Mutating a nanobody against CheY

The starting design is a nanobody (VHH) that the model cannot place with confidence anywhere on its target, the chemotaxis response regulator CheY from Planctomycetota. All structures and effects here come from computed predictions of the interface, not from measurements.

The target, possibly one domain of the full protein: MSKPVILCIDDQREVLAALIKDLEPFAEFFDIIDAENAEDAGAVLDDMIDRGMPVALIISDHVMPGITGVALLTQIRSRGDLPHTRKLLLTGLATHEDTIRAINEAAIDQYIAKPWHADQLHETVGRLVTQYILDVYPDSYQPFLPILNQDVILDRMQHGQGPHGDR

The starting nanobody: QVQLVESGGGLVQPGGSLRLSCAASGFPFDIIWMSWVRQAPGEGFEWVSSILGDDIKRDGDSAKGRFTTSRDDAKNTLYLQMSNLQPEDTGVYYCATGNFYSSIYGAKSWGQGTQVTVSS

Predicted complex (target, then binder):
């Protein structure tokens, strides 16, 4: 089974390297791929879709030359071919009203204020990939259990949508 | 509601053995990480070991070679078999559930703990 992809987008190579390093715990279960700009990200997504490779999560920096992360994630949403893919925004503008409105319009699942802490990143990414895995692989999620977020699993069981389908 | 109840602690001489138990309820025991964590007097928490499902185990440095984590799914019980105990193993031992990627800070639910005292 090919690993689902986590795509990391940032124009600064040092930030990409730090992000990928902090995501190392997920690398056993997900292919972590980087892109330095919107064109590269689009090409990677096209290639993944053409090859039938699942994309679990896109992590994008907000402040980039030419296009904001919100604008990029909005373009990705409008594609329509990544319906379960989760979207995470890294931003220094955590509480600004215009950013919050744009997040809602792009259907961004979560954001993290920069600079991030590894524990916060792990918790957030863990939640998002768990939602993806349970949505897409409801009968075959078990190989991912070591990295899945407990709160998401338990929440699904309380609401009858959990991995076991109890309720 | 998640409930975790530790037992089996006590006073033991150096070189001795103890078996700790953690009775668990309120969650699907076989698909959730379970961990042993300890706290020596005046110290922070130290991760001891974790287990997921039938045989996925991760041990902390203090557990290697001396402590064995196991589980009994029929009884929803987690065990910690400790051998060759030394005074530095003295502390409160907790059973915990939660995400345990590489940090004890992933633990979400804790038991009340059981006291282990190793003294000559």
């Amino acid at each position: 089974m090919s690993k689902p992809v986590i795509l990391c987008i940032d124009d600064q190579r040092e930030v990409l390297a730090a992000l990928i390093k902090d995501l190392e715990p997920f690398a056993e279960f997900f292919d972590i791929i980087d892109a330095e700009n919107a064109e590269d990200a689009g090409a990677v997504l096209d290639d993944m879709i053409d090859r039938g490779m699942p994309v679990a999560l896109i992590i994008s920096d907000h402040v980039m030359p030419g296009i904001t992360g919100v604008a990029l994630l909005t373009q990705i949403r409008s594609r329509g071919d990544l319906p379960h893919t989760r979207k995470l925004l890294l931003t220094g503008l955590a509480t600004h009203e215009d950013t919050i409105r744009a997040i809602n319009e792009a259907a961004i699942d979560q954001y993290i204020a920069k600079p991030w802490h590894a524990d916060q990143l792990h918790e957030t990414v863990g939640r998002l990939v768990t939602q993806y895995i349970l949505d897409v692989y409801p009968d075959s999620y078990q190989p991912f259990l070591p990295i899945l977020n407990q709160d998401v699993i338990l929440d699904r069981m309380q609401h009858g949508q959990g991995p076991h389908g109890d309720r | 509601q998640v409930q975790l109840v530790e037992s089996g602690g006590g006073l033991v001489q150096p070189g001795g053995s103890l078996r700790l138990s953690c009775a668990a309820s309120g969650f699907p025991f076989d698909i959730i990480w379970m961990s042993w964590v300890r706290q020596a007097p005046g110290e922070g928490f130290e991760w001891v070991s974790s287990i997921l499902g039938d045989d996925i185990k991760r041990d902390g440095d203090s557990a290697k070679g001396r402590f064995t984590t196991s589980r009994d799914d029929a009884k929803n019980t987690l065990y910690l078999q400790m051998s060759n105990l030394q005074p530095e193993d003295t502390g409160v031992y907790y059973c915990a559930t939660g995400n345990f990627y590489s940090s004890i800070y992933g633990a979400k639910s804790w038991g009340q703990g059981t006291q282990v005292t190793v003294s000559s």

Numbering runs sequentially along each chain, without an antibody scheme. Each round mutates the current lead, initially the starting design, and is compared with it.

Round 1 combines W33Y in CDR1, L52F in CDR2, and N99Y and S103E in CDR3. With no settled pose, the old residues have no assignable partners. The set is predicted to be deleterious. The mutant has no settled pose either, so no single mutation can be blamed.

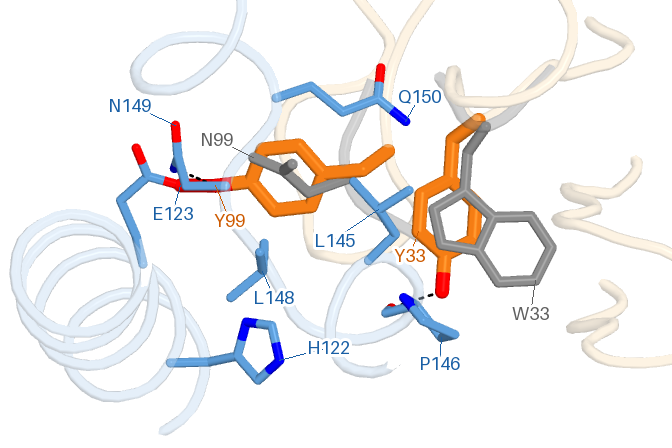
N99Y and W33Y, with old side chains gray, new ones orange, and target residues including H122, P146 and Q150 blue. These views use one predicted model apiece and draw its polar contacts as dashes; a bond that most other predictions lack is treated as absent in the text.

Round 2 tries F27Q and I31L in CDR1, R58S in CDR2 and N99K in CDR3, again with no known contacts. By the model, this variant is less likely to bind. It removes an aromatic ring and relocates a positive charge, but no reliable interface shows whether either matters.

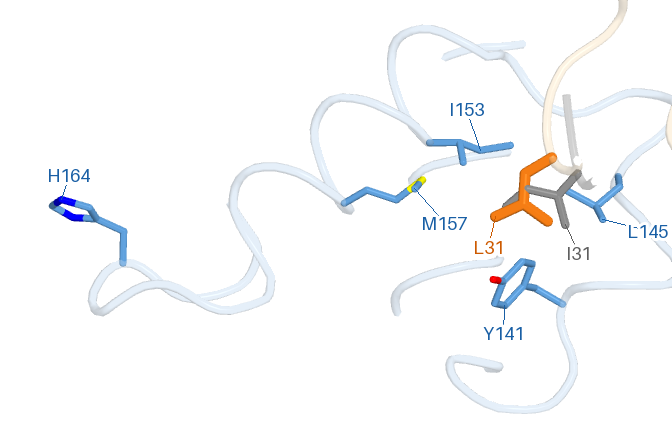
I31L with target Y141, L145, I153, M157 and H164.

Round 3 makes N99Q, lengthening a CDR3 amide by one carbon. The mutation is predicted to be neutral, and the nanobody's placement stays uncertain.

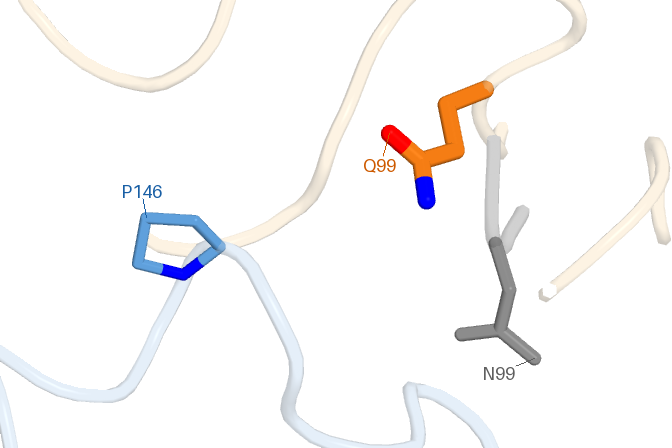
N99Q beside target P146, with the old binder laid onto the new pose.

Round 4 swaps a CDR3 aromatic for a small amide with Y105N. Predicted binding is about the same, and no clear binding mode emerges.

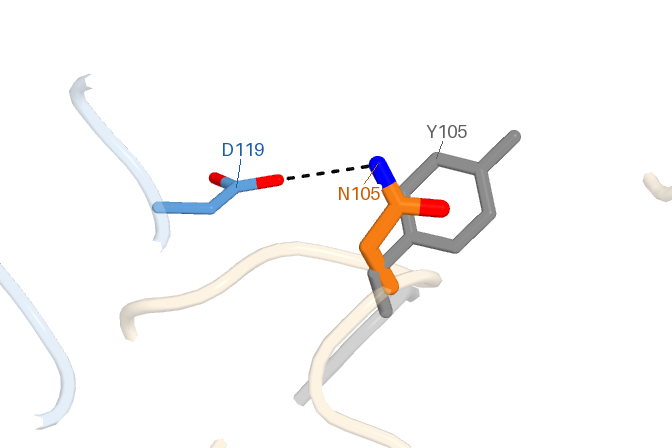
Y105N with target D119.

Round 5 spans all three loops with P28K, L52I, R58S and G98L. The result is predicted to bind more weakly. Replacing proline and glycine can alter loop shape, though without a trustworthy pose that is only a guess.

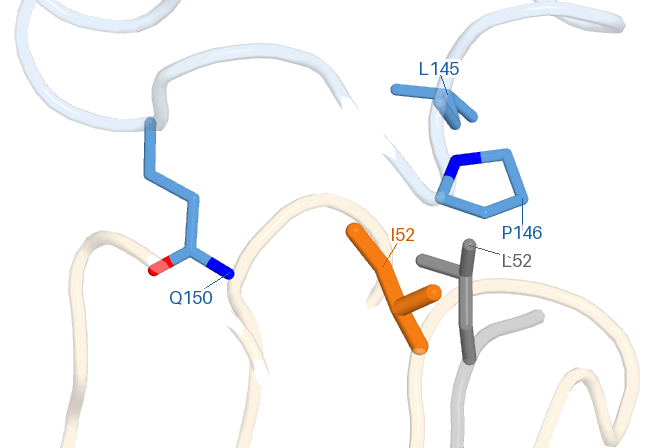
L52I with target L145, P146 and Q150.

Round 6 makes G98N alone, adding a side chain near the start of CDR3. It is predicted to be deleterious. There are still no dependable contacts, but both variants lacking this glycine have lost ground, so its small size or flexibility may matter.

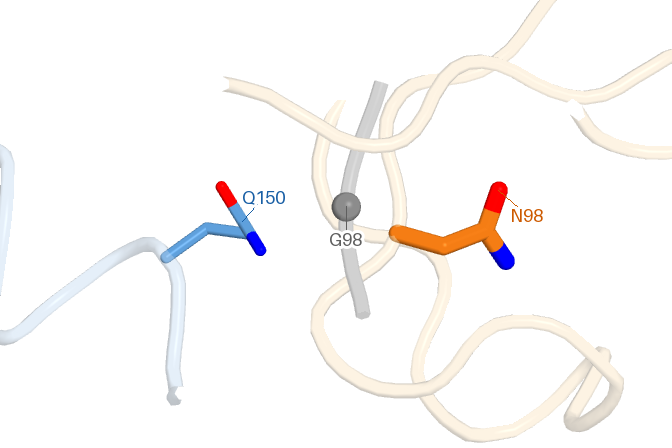
G98N with target Q150.

Round 7 isolates I31L, which moves the branch point of a hydrophobic CDR1 side chain. The model finds binding about as likely as before, and the pose remains unresolved.

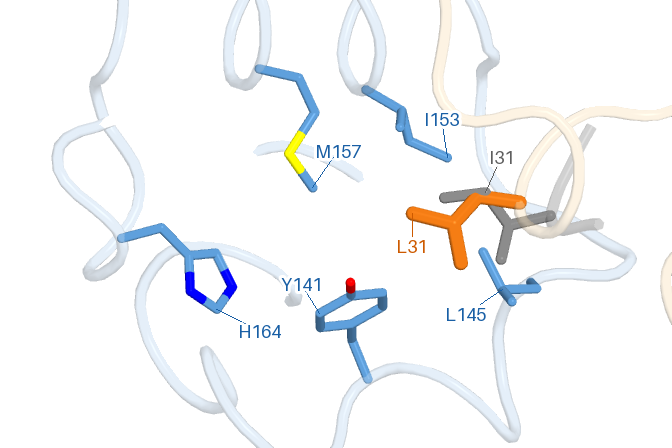
I31L among target residues including Y141, L145 and I153.

Round 8 makes I32F next door, replacing a branched aliphatic residue that has no established partners with an aromatic one. This design is predicted to bind far more tightly and becomes the current lead. There is now a defined pose, in which binder F32 rests against target Q150, I153 and L154. These lie together on one face of a helix, and a broad ring probably covers that largely hydrophobic patch in a way isoleucine cannot.

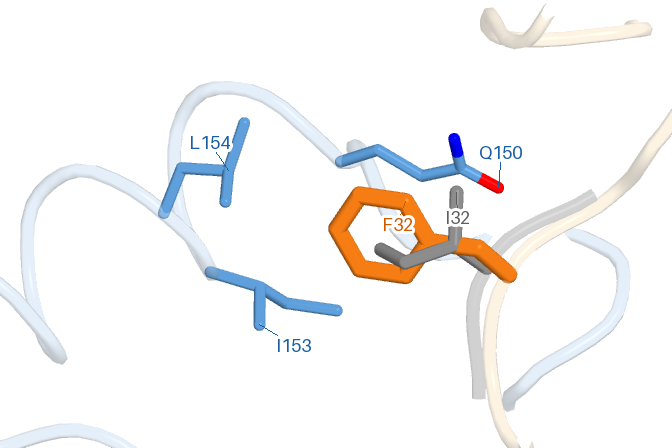
I32F with target Q150, I153 and L154.

Round 9 tests A107M in CDR3, where the alanine has no consistent contact with the target. The predicted effect is neutral, and the mutation is not kept. Methionine finds no lasting partner either, which suggests the position lies outside the interface.

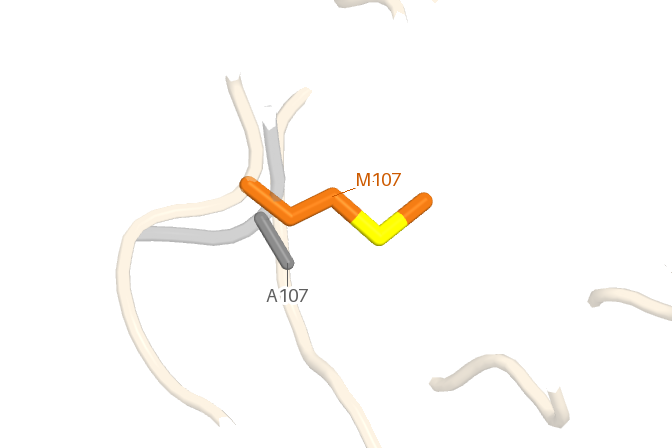
A107M, with no target residue close enough to draw.

Round 10 combines I31L, R58Y, A107M and K108H. Beforehand, binder I31 touches target L145, binder R58 and A107 have no regular partners, and binder K108 in CDR3 forms salt bridges with target E123 and D151, also lying against the latter. The combination is more likely to bind, by the model, and all four mutations enter the current lead.

Binder L31 keeps target L145 and also reaches P163 and H164. Binder H108 gives up the salt bridges for a hydrogen bond to target Q150, while Y58 and M107 stay out of regular contact. Elsewhere, binder F100 settles against target I147. Better packing may outweigh the lost charge pairs, which often contribute little when exposed to water. Still, no mutation can take the credit alone, and I31L and A107M were each neutral singly in earlier backgrounds.

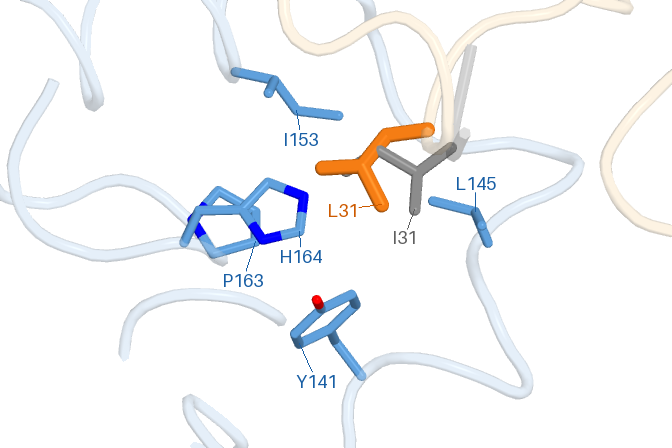
I31L with target Y141, L145, I153, P163 and H164.

Round 11 shortens a CDR2 side chain with L52V. The leucine lies against target L145 and P146. Predicted binding becomes much weaker. Valine touches the same pair, and new contacts even appear: binder L31 with target Y141, binder F100 with target P25, and a hydrogen bond from the binder's G98 backbone to target Q150. The contacts therefore do not explain the loss, although a shorter, beta-branched residue may fill the space less well.

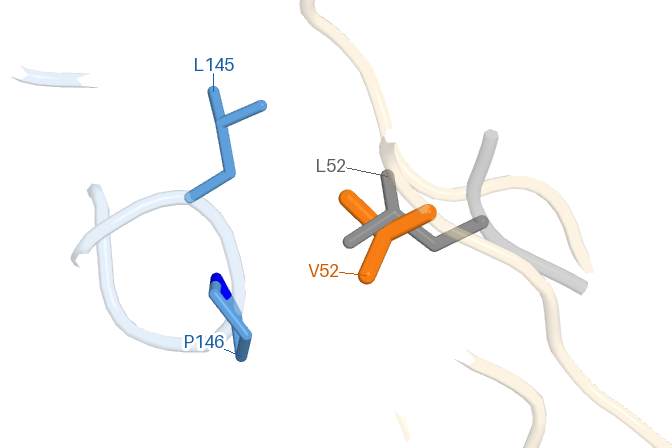
L52V with target L145 and P146.

Round 12 makes D30E in CDR1, where the aspartate hydrogen bonds to target H164. This is predicted to be neutral, so the current lead keeps D30. Glutamate holds no steady contact, which implies that the original bond contributes little.

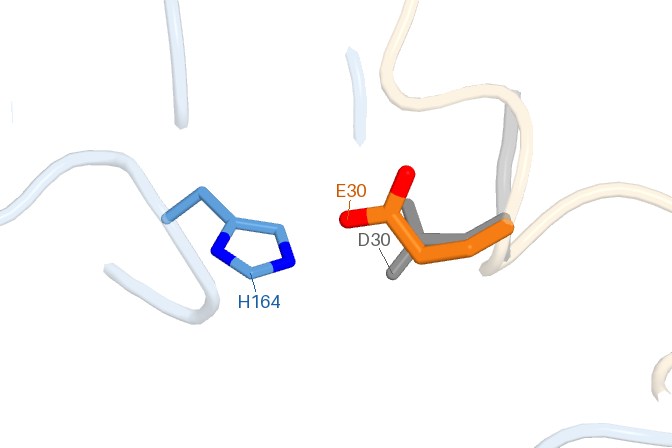
D30E with target H164.

Round 13 brings together F32V, G98S, S103G and the reversion H108K. Binder F32 covers target Q150, I153 and L154. Binder G98 just grazes that same Q150, H108 hydrogen bonds to it, and S103 has no regular partner. The model rates the variant far less likely to bind, and can no longer place it reliably. Losing the ring at binder position 32 is the natural suspect given round 8, but the other three mutations may share the blame.

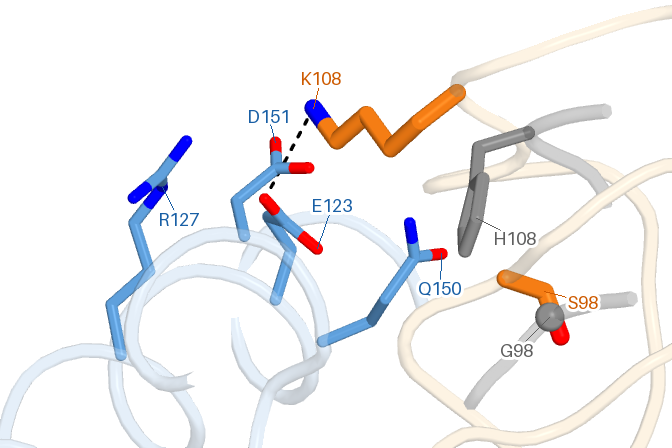
H108K and G98S with target E123, R127, Q150 and D151.

Round 14 tests N99Y by itself. This CDR3 asparagine sits against target N149 and hydrogen bonds to the backbone of target Q150. The mutation is predicted to be strongly deleterious, and the defined pose disappears. A compact amide suits a close approach to the target's main chain, whereas tyrosine probably cannot reproduce that bond and may crowd the site.

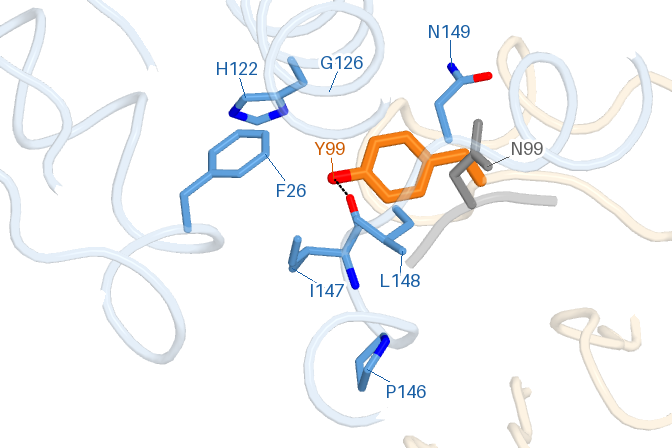
N99Y with target residues including F26, H122, I147 and N149.

Round 15 puts an acid into CDR3 with Y105D, at a tyrosine that makes no persistent target contact. It is predicted to be beneficial and joins the current lead. Aspartate makes no persistent contact either, so direct interactions do not account for the gain. An effect on loop shape or longer-range electrostatics is possible. The neutral Y105N came before there was a defined pose, so it does not cleanly test the role of charge.

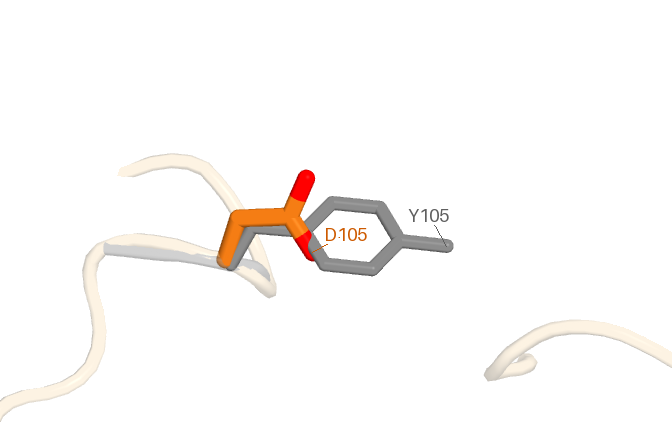
Y105D, with no target residue near enough to show.

Round 16 makes Y101K in CDR3. The tyrosine nestles among target F26, H122, G126 and I147 and hydrogen bonds to target N149. The mutant is predicted to bind far more weakly. Lysine keeps no stable contact, and a new one between binder L31 and target Y141 does not compensate. The site appears to favor a flat ring with a polar tip, which a flexible, charged chain imitates poorly.

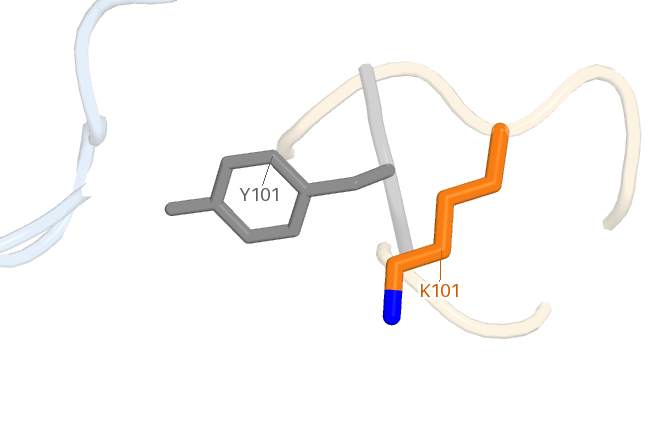
Y101K, with the old binder laid onto the new pose and no target residue close enough to draw.

Round 17 tries P28W in CDR1, where proline touches target M157. By the model, binding becomes less likely. Tryptophan retains target M157 and adds G162, P163 and R167, so more contact does not mean a better prediction. Those added partners lie in the target's C-terminal tail, which may be too mobile to offer much, and proline's rigidity may help shape CDR1.

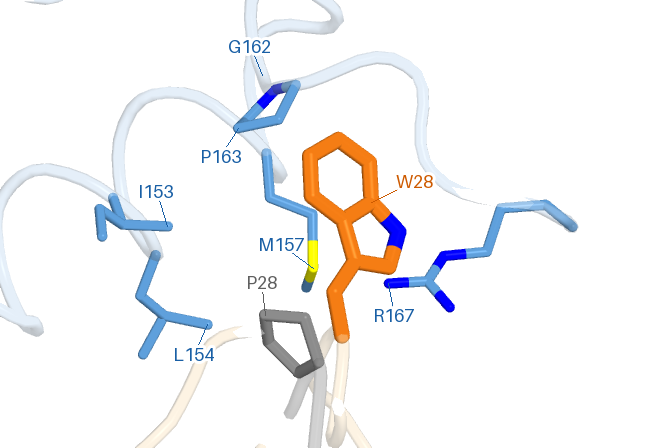
P28W with target residues including M157, G162, P163 and R167.

Round 18 combines L52V with T97S, F100L and Y101L in CDR3. Binder L52 rests on target L145 and P146, binder T97 hydrogen bonds to target Q150, and binder F100 touches target I147. Binder Y101 occupies its site among target F26, H122, G126 and I147, bonded to N149. The set is predicted to be strongly deleterious, leaving no reliable pose. L52V was already costly alone, so the further effect of trimming the threonine and removing two rings cannot be separated out.

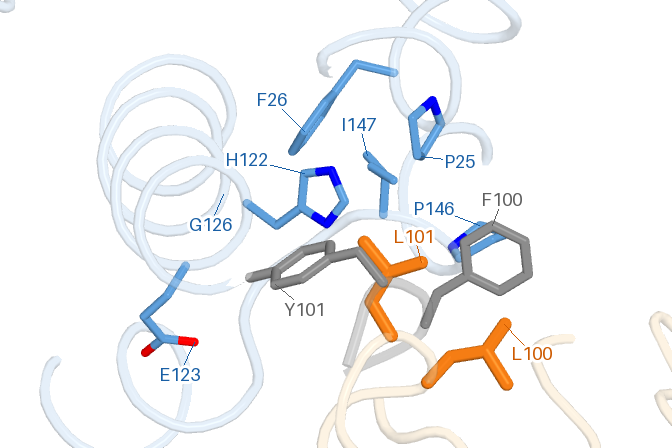
Y101L and F100L with target residues including P25, F26, H122 and I147.

The best design overall is the lead from round 15, carrying I31L, I32F, R58Y, Y105D, A107M and K108H. It is predicted to bind far more tightly than the start, with moderate confidence in the modelled interface.

Its sequence: QVQLVESGGGLVQPGGSLRLSCAASGFPFDLFWMSWVRQAPGEGFEWVSSILGDDIKYDGDSAKGRFTTSRDDAKNTLYLQMSNLQPEDTGVYYCATGNFYSSIDGMHSWGQGTQVTVSS

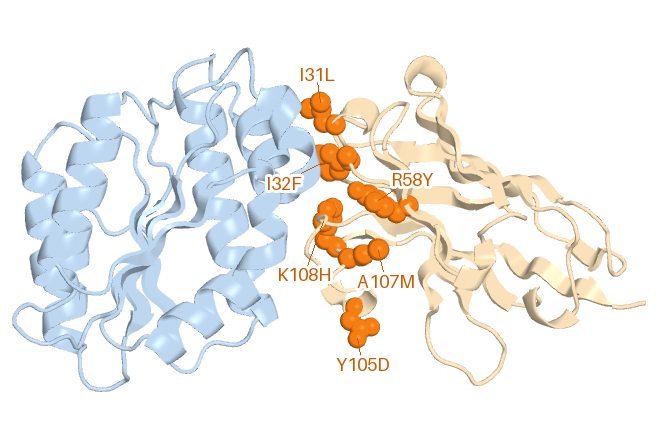
The whole final complex, with the target pale blue, the binder pale orange, and side chains that differ from the start as orange spheres.

The predictions favor a binder that covers the target's stretch from L145 to M157 with hydrophobic side chains and places hydrogen bonds around target N149 and Q150. Two binder aromatics have the clearest support: F32, against target Q150 and I153 in the final model, and Y101, among target F26, H122, G126 and I147. Binder position 52 favors leucine over valine against target L145 and P146, and position 99 favors a compact amide that reaches the backbone of target Q150.

Around these, binder P28, L31 and F100 meet target M157, L145 and I147 respectively. Binder W33 lies on target P146 and bonds to its backbone, while the binder's W33 backbone, T97 and H108 all hydrogen bond to target Q150. Most of these supporting contacts have not been tested individually. Away from direct contact, the model prefers aspartate to tyrosine at binder position 105.

On the binder, the predictions argue against shrinking positions 32 or 52, removing the ring at 101, putting a bulky aromatic at 28 or 99 and, more tentatively, replacing G98. Extra contacts with the target's tail are no dependable route to tighter predicted binding.